# Designing a minibinder against RecX

The target is the regulatory protein RecX from Herbaspirillum seropedicae.

Target sequence: MPRPPISLKARALKYLSSREHSRLELARKLAPYAQEGDDIEALLQWLEQSRFLSQERFSESLVHRRAARYGNQRILSELHGHGIEGEAIADLKADLAAGEAERAAQVLRRKFTAPPADAETRAKQMRFLQQRGFSHRSIREAFQTAWLDEDDPS

Starting binder sequence: SRRRRLRRFVRRFRRRWRRRGGGDEADEEEALAEGLVLYRHERSGRADAAPSLEEFFRRYPYFREFFERELAE

Modelled complex:
Amino acid sequence: MPRPPISLKARALKYLSSREHSRLELARKLAPYAQEGDDIEALLQWLEQSRFLSQERFSESLVHRRAARYGNQRILSELHGHGIEGEAIADLKADLAAGEAERAAQVLRRKFTAPPADAETRAKQMRFLQQRGFSHRSIREAFQTAWLDEDDPS
Amino acid sequence: SRRRRLRRFVRRFRRRWRRRGGGDEADEEEALAEGLVLYRHERSGRADAAPSLEEFFRRYPYFREFFERELAE
């Protein structure tokens, strides 16, 4: 018998072996390879029931990859693009909200070695953080705390 | 890169699999992929998939030796 090409299931597992995927992302990756008789939705359902595929693990992985550089608006927007929103991520949203100011402060410390010397520089740094999706409140708090230890002559 | 390392690993596995009487068939590709997912979950501390990696090794004993030797780094 001739050898068939890799099955859609084997391909899905191959993608998942490298990293977590969202359900939507995996569906899009599988679509070009689906043959007549393949049922992508049934496969995705089985992968989730078997826990090979997990929206929760994907969301946690994405946050882990983004949190050091981006604010909550960007992270939640990216999750929304993967079809992940609402009550399913409520705990994750709460954790992100609680930590955003400290994460913004860490970005400032990493990017800029000292407090801004003038108002123009401060405004540019604020816009930089804003473009990365940090809230105005988190940015204000970050400037209050980012260089406290570096300003201490001890 | 990680993808290049994985591709090299898969190629080495397929060669060893053939020597042990296994083939390069679709069923074997699927089993390899399943084992790699389970192995990743074990290493990440997220081992909640069914079957577990240990159950997988019981079903496919050859994979245990290969995974423990080649991926124990």
């Amino acid at each position: 018998m001739p050898r068939p090409p890799i099955s859609l299931k084997a391909r899905a597992l191959k993608y998942l072996s490298s990293r977590e995927h969202s359900r939507l992302e995996l569906a899009r990756k599988l679509a070009p390879y689906a043959q007549e008789g393949d049922d992508i939705e049934a496969l995705l359902q089985w992968l989730e029931q078997s826990r090979f595929l997990s929206q929760e693990r994907f969301s946690e992985s994405l946050v882990h990859r983004r949190a050091a550089r981006y604010g909550n608006q960007r992270i939640l927007s990216e999750l929304h693009g993967h079809g992940i929103e609402g009550e399913a991520i409520a705990d994750l949203k709460a954790d992100l909200a609680a930590g955003e100011a400290e994460r913004a402060a860490q970005v400032l410390r990493r990017k800029f070695t000292a407090p801004p010397a003038d108002a123009e520089t401060r405004a540019k740094q604020m816009r930089f953080l804003q473009q990365r999706g940090f809230s105005h409140r988190s940015i204000r708090e970050a400037f209050q705390t980012a260089w406290l230890d570096e300003d201490d002559p001890s | 890169s990680r993808r290049r390392r994985l591709r090299r690993f898969v190629r080495r596995f397929r060669r060893r699999w053939r020597r042990r009487g296994g083939g390069d068939e679709a069923d074997e590709e699927e089993a390899l992929a399943e084992g790699l997912v389970l192995y990743r979950h074990e290493r990440s501390g997220r081992a909640d998939a069914a079957p577990s990696l240990e159950e997988f090794f019981r079903r496919y004993p050859y994979f245990r030796e290969f995974f423990e030797r080649e991926l124990a780094e």

All structures and binding changes here are computational predictions, and none has been confirmed by measurement.

## The loop after helix 2 and its neighbours

The first mutant changes R to I at position 46, a binder loop residue that rests against target R57 and forms a salt bridge with target E60. This variant shows improved predicted binding and becomes the template, the best design so far, on which further mutants are built. I46 keeps the R57 contact without the salt bridge, and binder P51 now meets target F52. Removing a positive charge beside R57 may outweigh the lost ion pair.

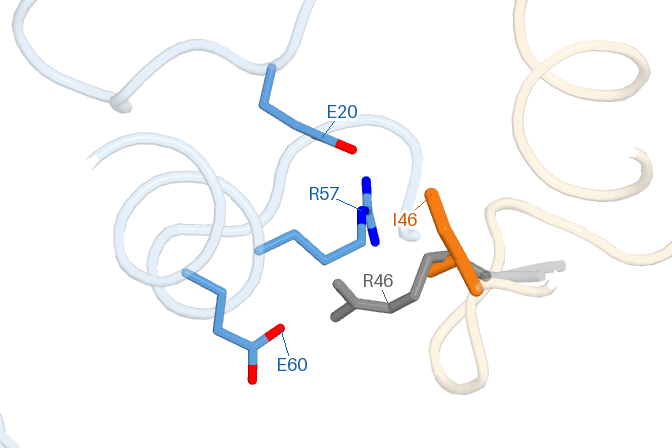
R to I at position 46 near target E20, R57 and E60, with the old side chain gray, the new one orange and target residues blue. Each close-up shows one of several predicted models, with close polar atoms joined by dashes; the description keeps to bonds found in a majority of the models.

Next come E to P at position 25 and D to E at position 48. Binder E25 pairs with target R3, and D48 with target R51 and R57. I'd call the combination a predicted winner, and both replacements join the template. P25 has no lasting contact, while E48 keeps both salt bridges and also lies against R51. Its extra reach may help, though neither replacement is tested alone.

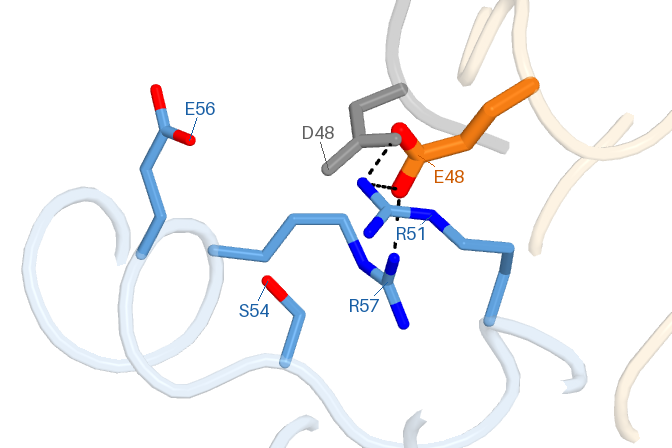
D to E at position 48, with target R51, S54, E56 and R57.

## Helices 2 and 3

L to I at position 38 alters a helix 2 residue that leans on target F52. Applied to the template, it is predicted to disfavor binding and is dropped. I38 still reaches F52, but binder R40 loses its hydrogen bond to the target S17 backbone, and binder E48 its salt bridge with target R57. Branching closer to the backbone may shift how the helix sits.

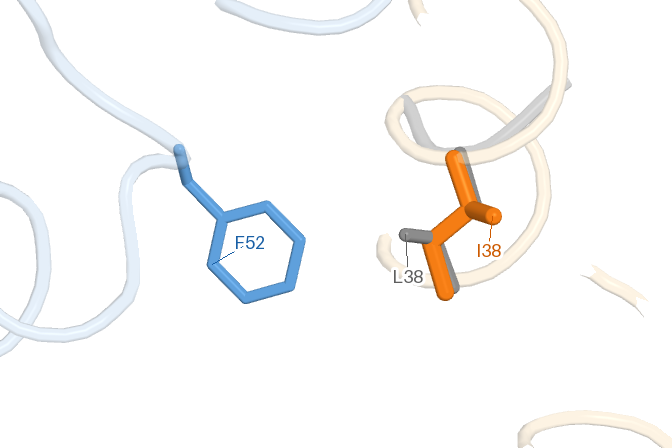
L to I at position 38, beside target F52.

Another mutant combines R to H at position 2 with R to L at position 40. Binder R2 grazes target S18, whereas R40 hydrogen-bonds to the target backbone at L16 and S17, lies along R19 and pairs with E20. Together they give a severely compromised predicted affinity, so the template stands. No reliable bound arrangement emerges. Leucine cannot supply the polar interactions of R40, a plausible cause, although position 2 may contribute.

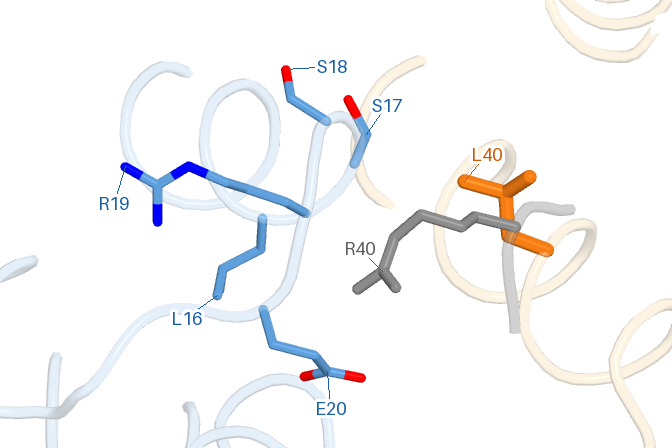
R to L at position 40, with target L16, S17, S18, R19 and E20.

L to N at position 36, which brushes target S17, is paired with R to S at position 40, the partner of target E20. The variant shows greatly reduced predicted binding and is discarded. Its placement on RecX is uncertain. Serine is probably too short to stand in for arginine, and asparagine may weaken the helix.

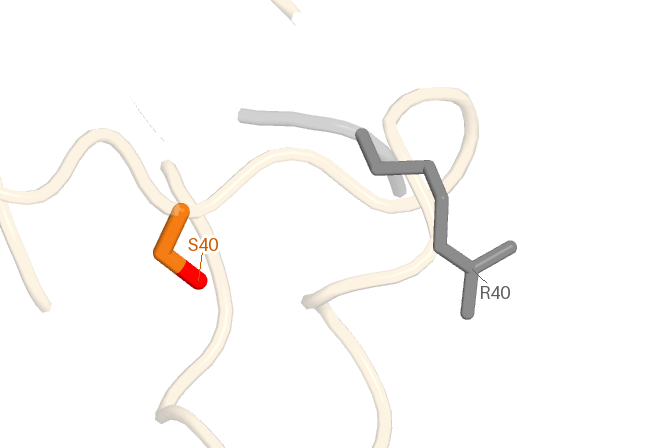
R to S at position 40, with the old binder overlaid on the new pose.

The next mutant carries A to E at position 33, R to E at position 40 and S to L at position 52. Binder A33 nestles among target A10, L13 and K14, R40 pairs with target E20, and S52 hydrogen-bonds to the target S50 backbone. I'd call this set a heavy loser in the predictions, and it is not kept. The complex cannot be modelled with confidence. Crowding at position 33 and repulsion between binder E40 and target E20 are both possible.

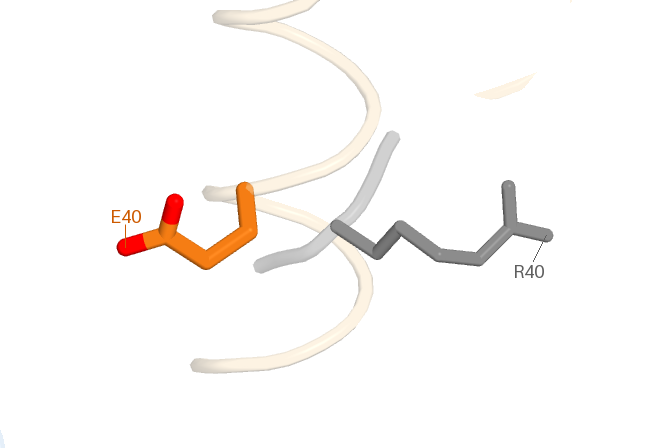
R to E at position 40, with the old binder superimposed on the new pose.

S to Q at position 52 changes only that partner of the target S50 backbone. Applied to the template, it is predicted to be about binding-neutral, and serine stays. Q52 makes the same hydrogen bond, which suggests that polar side chains of different lengths can serve here.

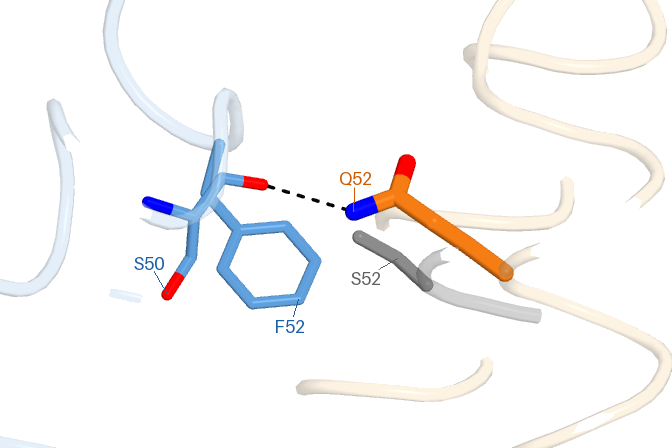
S to Q at position 52, near target S50 and F52.

D to E at position 27, L to A at position 36 and A to S at position 50 arrive together. Of the old residues, only L36 has even a light contact, with target S17. Introduced into the binder, the set sharply compromises computed affinity and is rejected. No dependable pose results, and the sparse original contacts do not explain why.

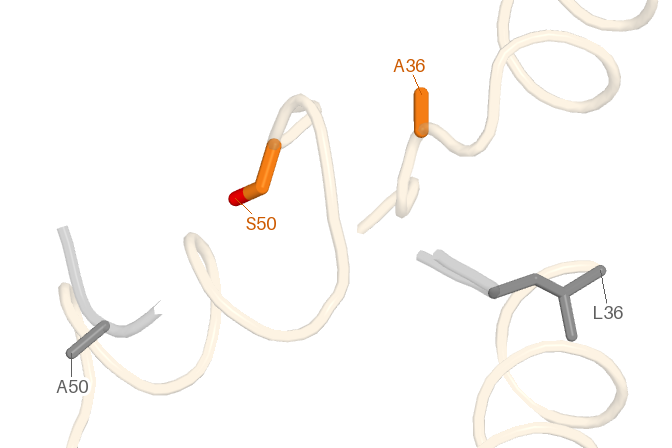
L to A at position 36 and A to S at position 50, with the old binder laid over the new pose.

V to A at position 37 comes with L to A at position 38. Binder V37 sits among target L13, L16, S17 and F52, and L38 also meets F52. The variant shows much weaker predicted binding, leaving the template unchanged. The binder finds no well-defined position, probably because two methyl groups cover too little of this largely hydrophobic patch.

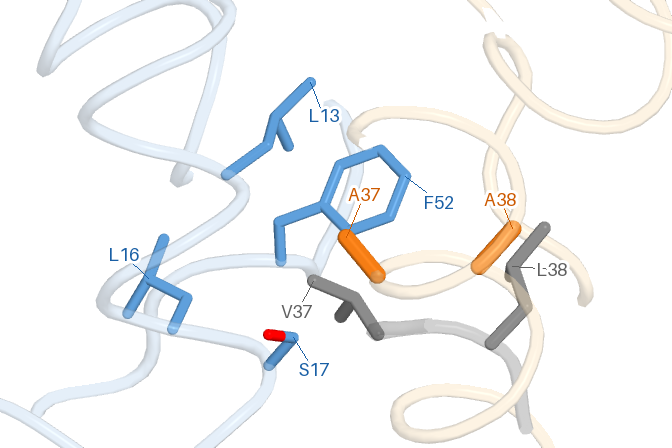
V to A at position 37 and L to A at position 38, with target L13, L16, S17 and F52.

## The rim and outer surface

R to Q at position 2 and L to N at position 36 replace residues that skim target S18 and S17, respectively. I'd call the pair a predicted loser by a wide margin, and it is set aside. No trustworthy complex appears. With so little direct contact at stake, an effect on the binder's own structure seems more likely.

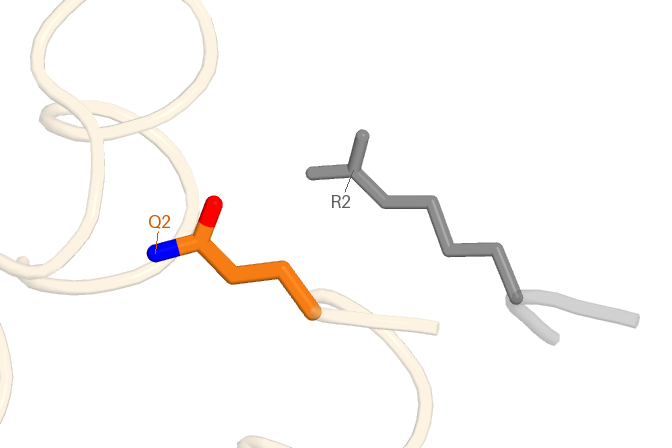
R to Q at position 2, with the old binder overlaid on the new pose.

R to E at position 69 reverses a charge in helix 4, at a site with no stable target contact. Applied to the template, it strongly disfavors modelled binding and is dropped. E69 also stays clear of RecX, but binder R14 and R18 approach the like-charged target K14 and R3, and binder S52 loses its hydrogen bond. The effect is presumably indirect, and the contacts do not account for its size.

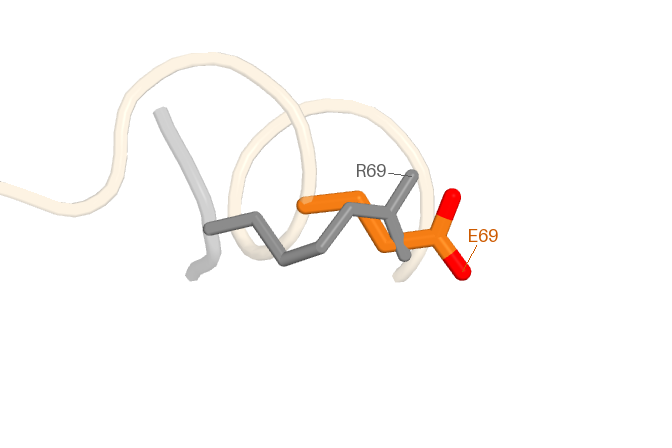
R to E at position 69, with the old binder superimposed on the new pose.

G to I at position 21, in a loop, accompanies A to E at position 26, in helix 2. Neither old residue holds a target contact. Together they give a predicted affinity that is probably compromised, so the template is retained. E26 hydrogen-bonds to target S7, including its backbone, but binder V37 loses target L13 and binder L38 loses target F52. New polar contacts at the rim may not repay lost packing in the middle.

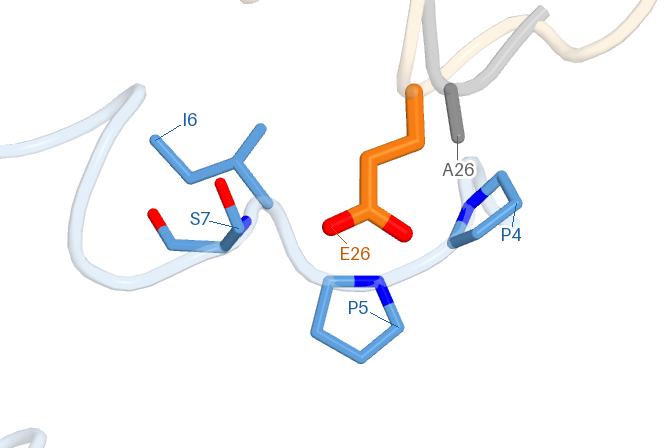
A to E at position 26, with target P4, P5, I6 and S7.

R to E at position 15 affects a helix 1 residue with no regular partner on RecX. The variant shows reduced predicted binding and is not carried forward. E15 finds no partner either, while binder R40 and S52 lose their hydrogen bonds to the target backbone at S17 and S50. The charge reversal may nudge the whole binder.

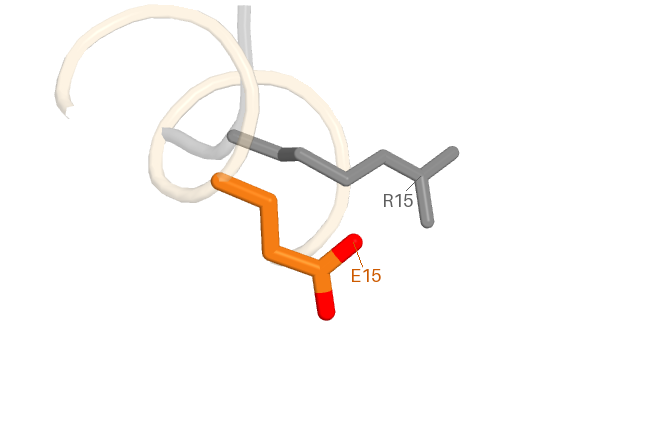
R to E at position 15, with the old binder laid over the new pose.

R to F at position 16 and D to E at position 27 also involve residues without lasting target contacts. I'd call this mutant a loser for predicted binding, and the template stands. Neither new side chain engages RecX, and the same hydrogen bonds from binder R40 and S52 disappear. Nothing at the replaced sites explains the shift.

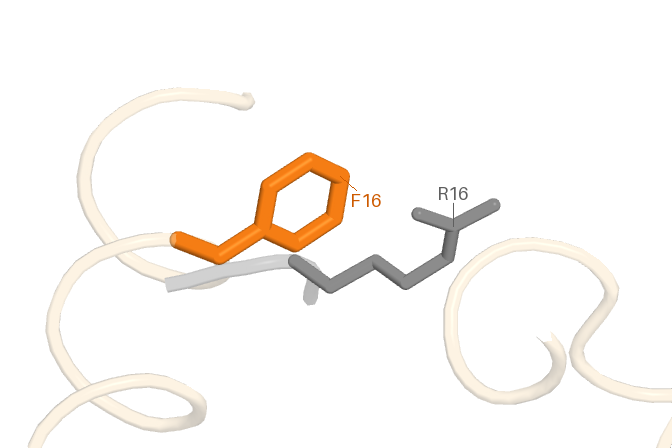
R to F at position 16, with no target residue close enough to be drawn.

## Helix 2 around target S17

One mutant joins L to N at position 36, V to W at position 37 and R to Q at position 40. Binder L36 grazes target S17, V37 fills the patch around target L13 and F52, and R40 engages the target backbone and E20. Applied to the template, the set is predicted to disfavor binding strongly and is rejected. N36 and Q40 only brush S17, while W37 leaves L13 and S17 and contacts target L16, R51, F52 and R57. Tryptophan may be too large for the valine's place, and glutamine cannot form the salt bridge.

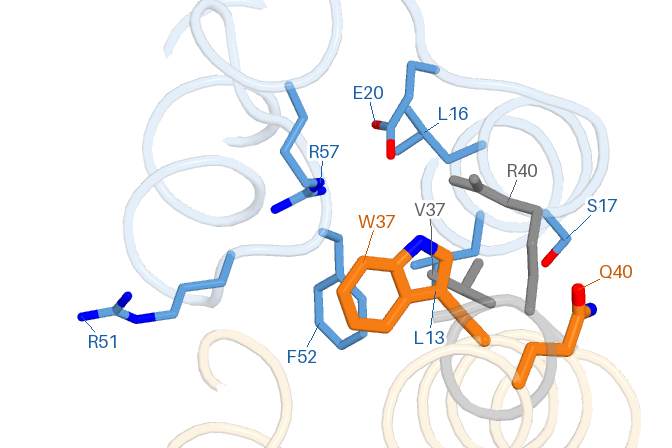
V to W at position 37 and R to Q at position 40, with target L13, L16, S17, E20, R51, F52 and R57.

V to A at position 37 is then made alone, at the residue touching target L13, L16, S17 and F52. Introduced into the binder, it gives a badly compromised computed affinity, so valine stays. A37 reaches only S17 and F52, and binder R40 loses its hold on target L16 and R19. Valine appears both to fill the patch and to help seat R40.

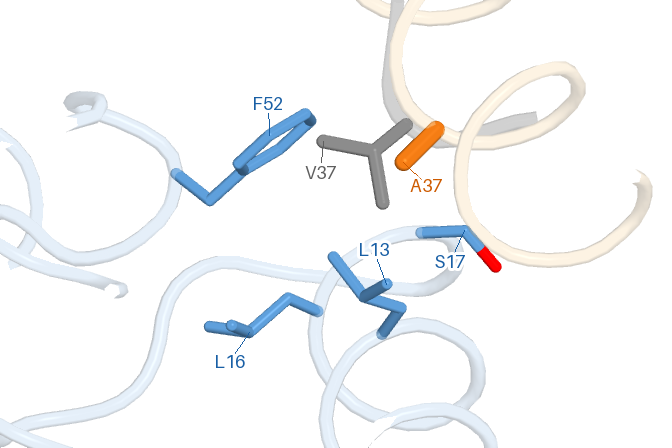
V to A at position 37, among target L13, L16, S17 and F52.

L to T at position 36 is another single replacement, at the light contact with target S17. The variant shows greatly reduced predicted binding and is discarded. No convincing pose is found. Threonine, like asparagine, is polar and forms helices less readily than leucine, so this position may matter mainly for supporting helix 2.

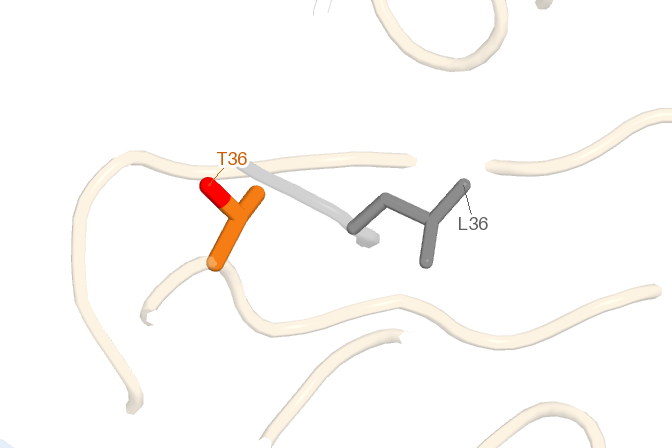
L to T at position 36, with the old binder overlaid on the new pose.

Next are A to S at position 33, R to D at position 40 and H to L at position 41. Binder A33 meets target A10, L13 and K14, R40 pairs with target E20, and H41 rests on target F52. I'd call the combination a large predicted loss, and none of it is kept. The binder's position is left unresolved. Aspartate could repel E20, but the three effects cannot be separated.

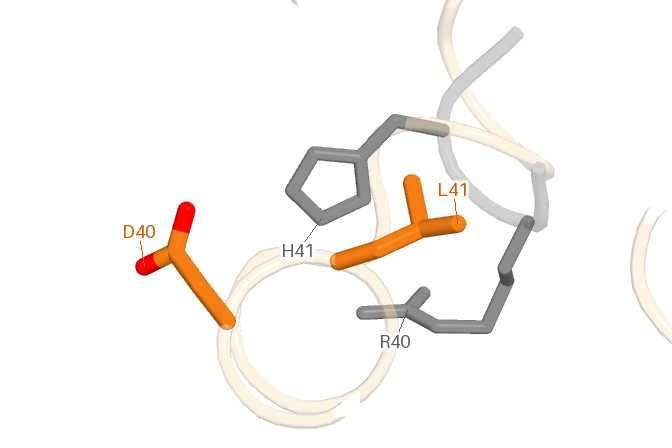
R to D at position 40 and H to L at position 41, with the old binder superimposed on the new pose.

D to S at position 24, L to A at position 36 and Y to E at position 62 form another mutant. Binder D24, in a loop, and Y62, in helix 4, have no persistent target contact, while L36 skims target S17. Applied to the template, the set favors predicted binding and is adopted. A36 still skims S17, and S24 and E62 stay unengaged. Binder E48 loses its salt bridge with target R57 and binder S52 its hydrogen bond, so the contacts do not explain the gain. Alanine suits a helix, but it also appeared here in a far poorer mutant, so the accompanying replacements seem to matter.

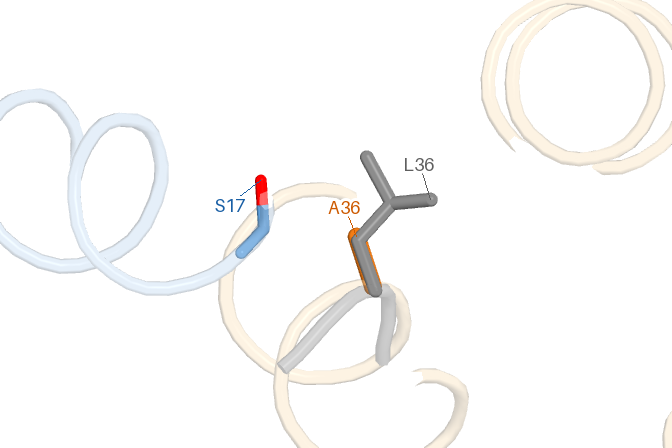
L to A at position 36, beside target S17.

## The whole interface

The best design is predicted to bind far better than the starting one, with a confidently modelled interface. It carries S24, P25, A36, I46, E48 and E62.

Final binder sequence: SRRRRLRRFVRRFRRRWRRRGGGSPADEEEALAEGAVLYRHERSGIAEAAPSLEEFFRRYPEFREFFERELAE

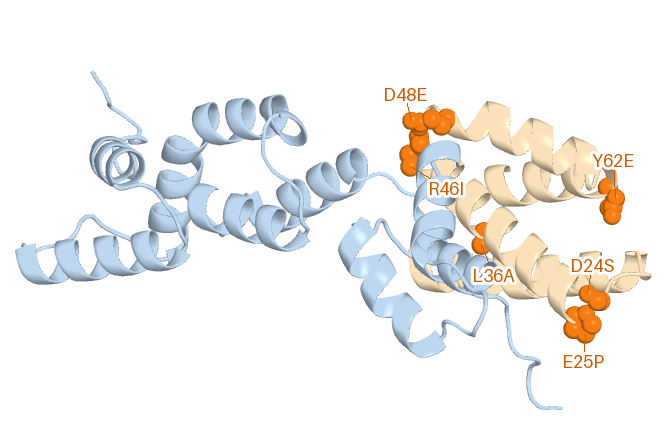
The final complex, with the target pale blue, the binder pale orange and side chains that differ from the start as orange spheres.

The predictions favor a binder that presents helix 2 to the target surface around L13, L16 and F52. They prefer a medium-sized hydrophobic valine at binder position 37, and leucine over isoleucine at 38. A small alanine at 33 fits against target A10, L13 and K14, though it is never varied alone. Arginine at 40 supplies a long, positive side chain for the target backbone and E20. Every mutant lacking it fares far worse, always alongside other replacements.

Around this core, binder E29 meets target I6, E30 pairs with target K9, and E34 lies against target F52. The predictions favor an uncharged isoleucine at 46 against target R57, and the best design places an acidic glutamate at 48 against target R51. Position 52 accepts serine or glutamine, and position 36 seems to need a good helix former, either leucine or, in some combinations, alanine.

The predictions argue against shrinking V37 and, less directly, against enlarging it to tryptophan. They also disfavor threonine or asparagine at 36 and, tentatively, trading central packing for hydrogen bonds at the rim. Even away from the interface, reversing the charge of binder R15 or R69 weakens predicted binding, so a residue without target contacts is not necessarily free to change.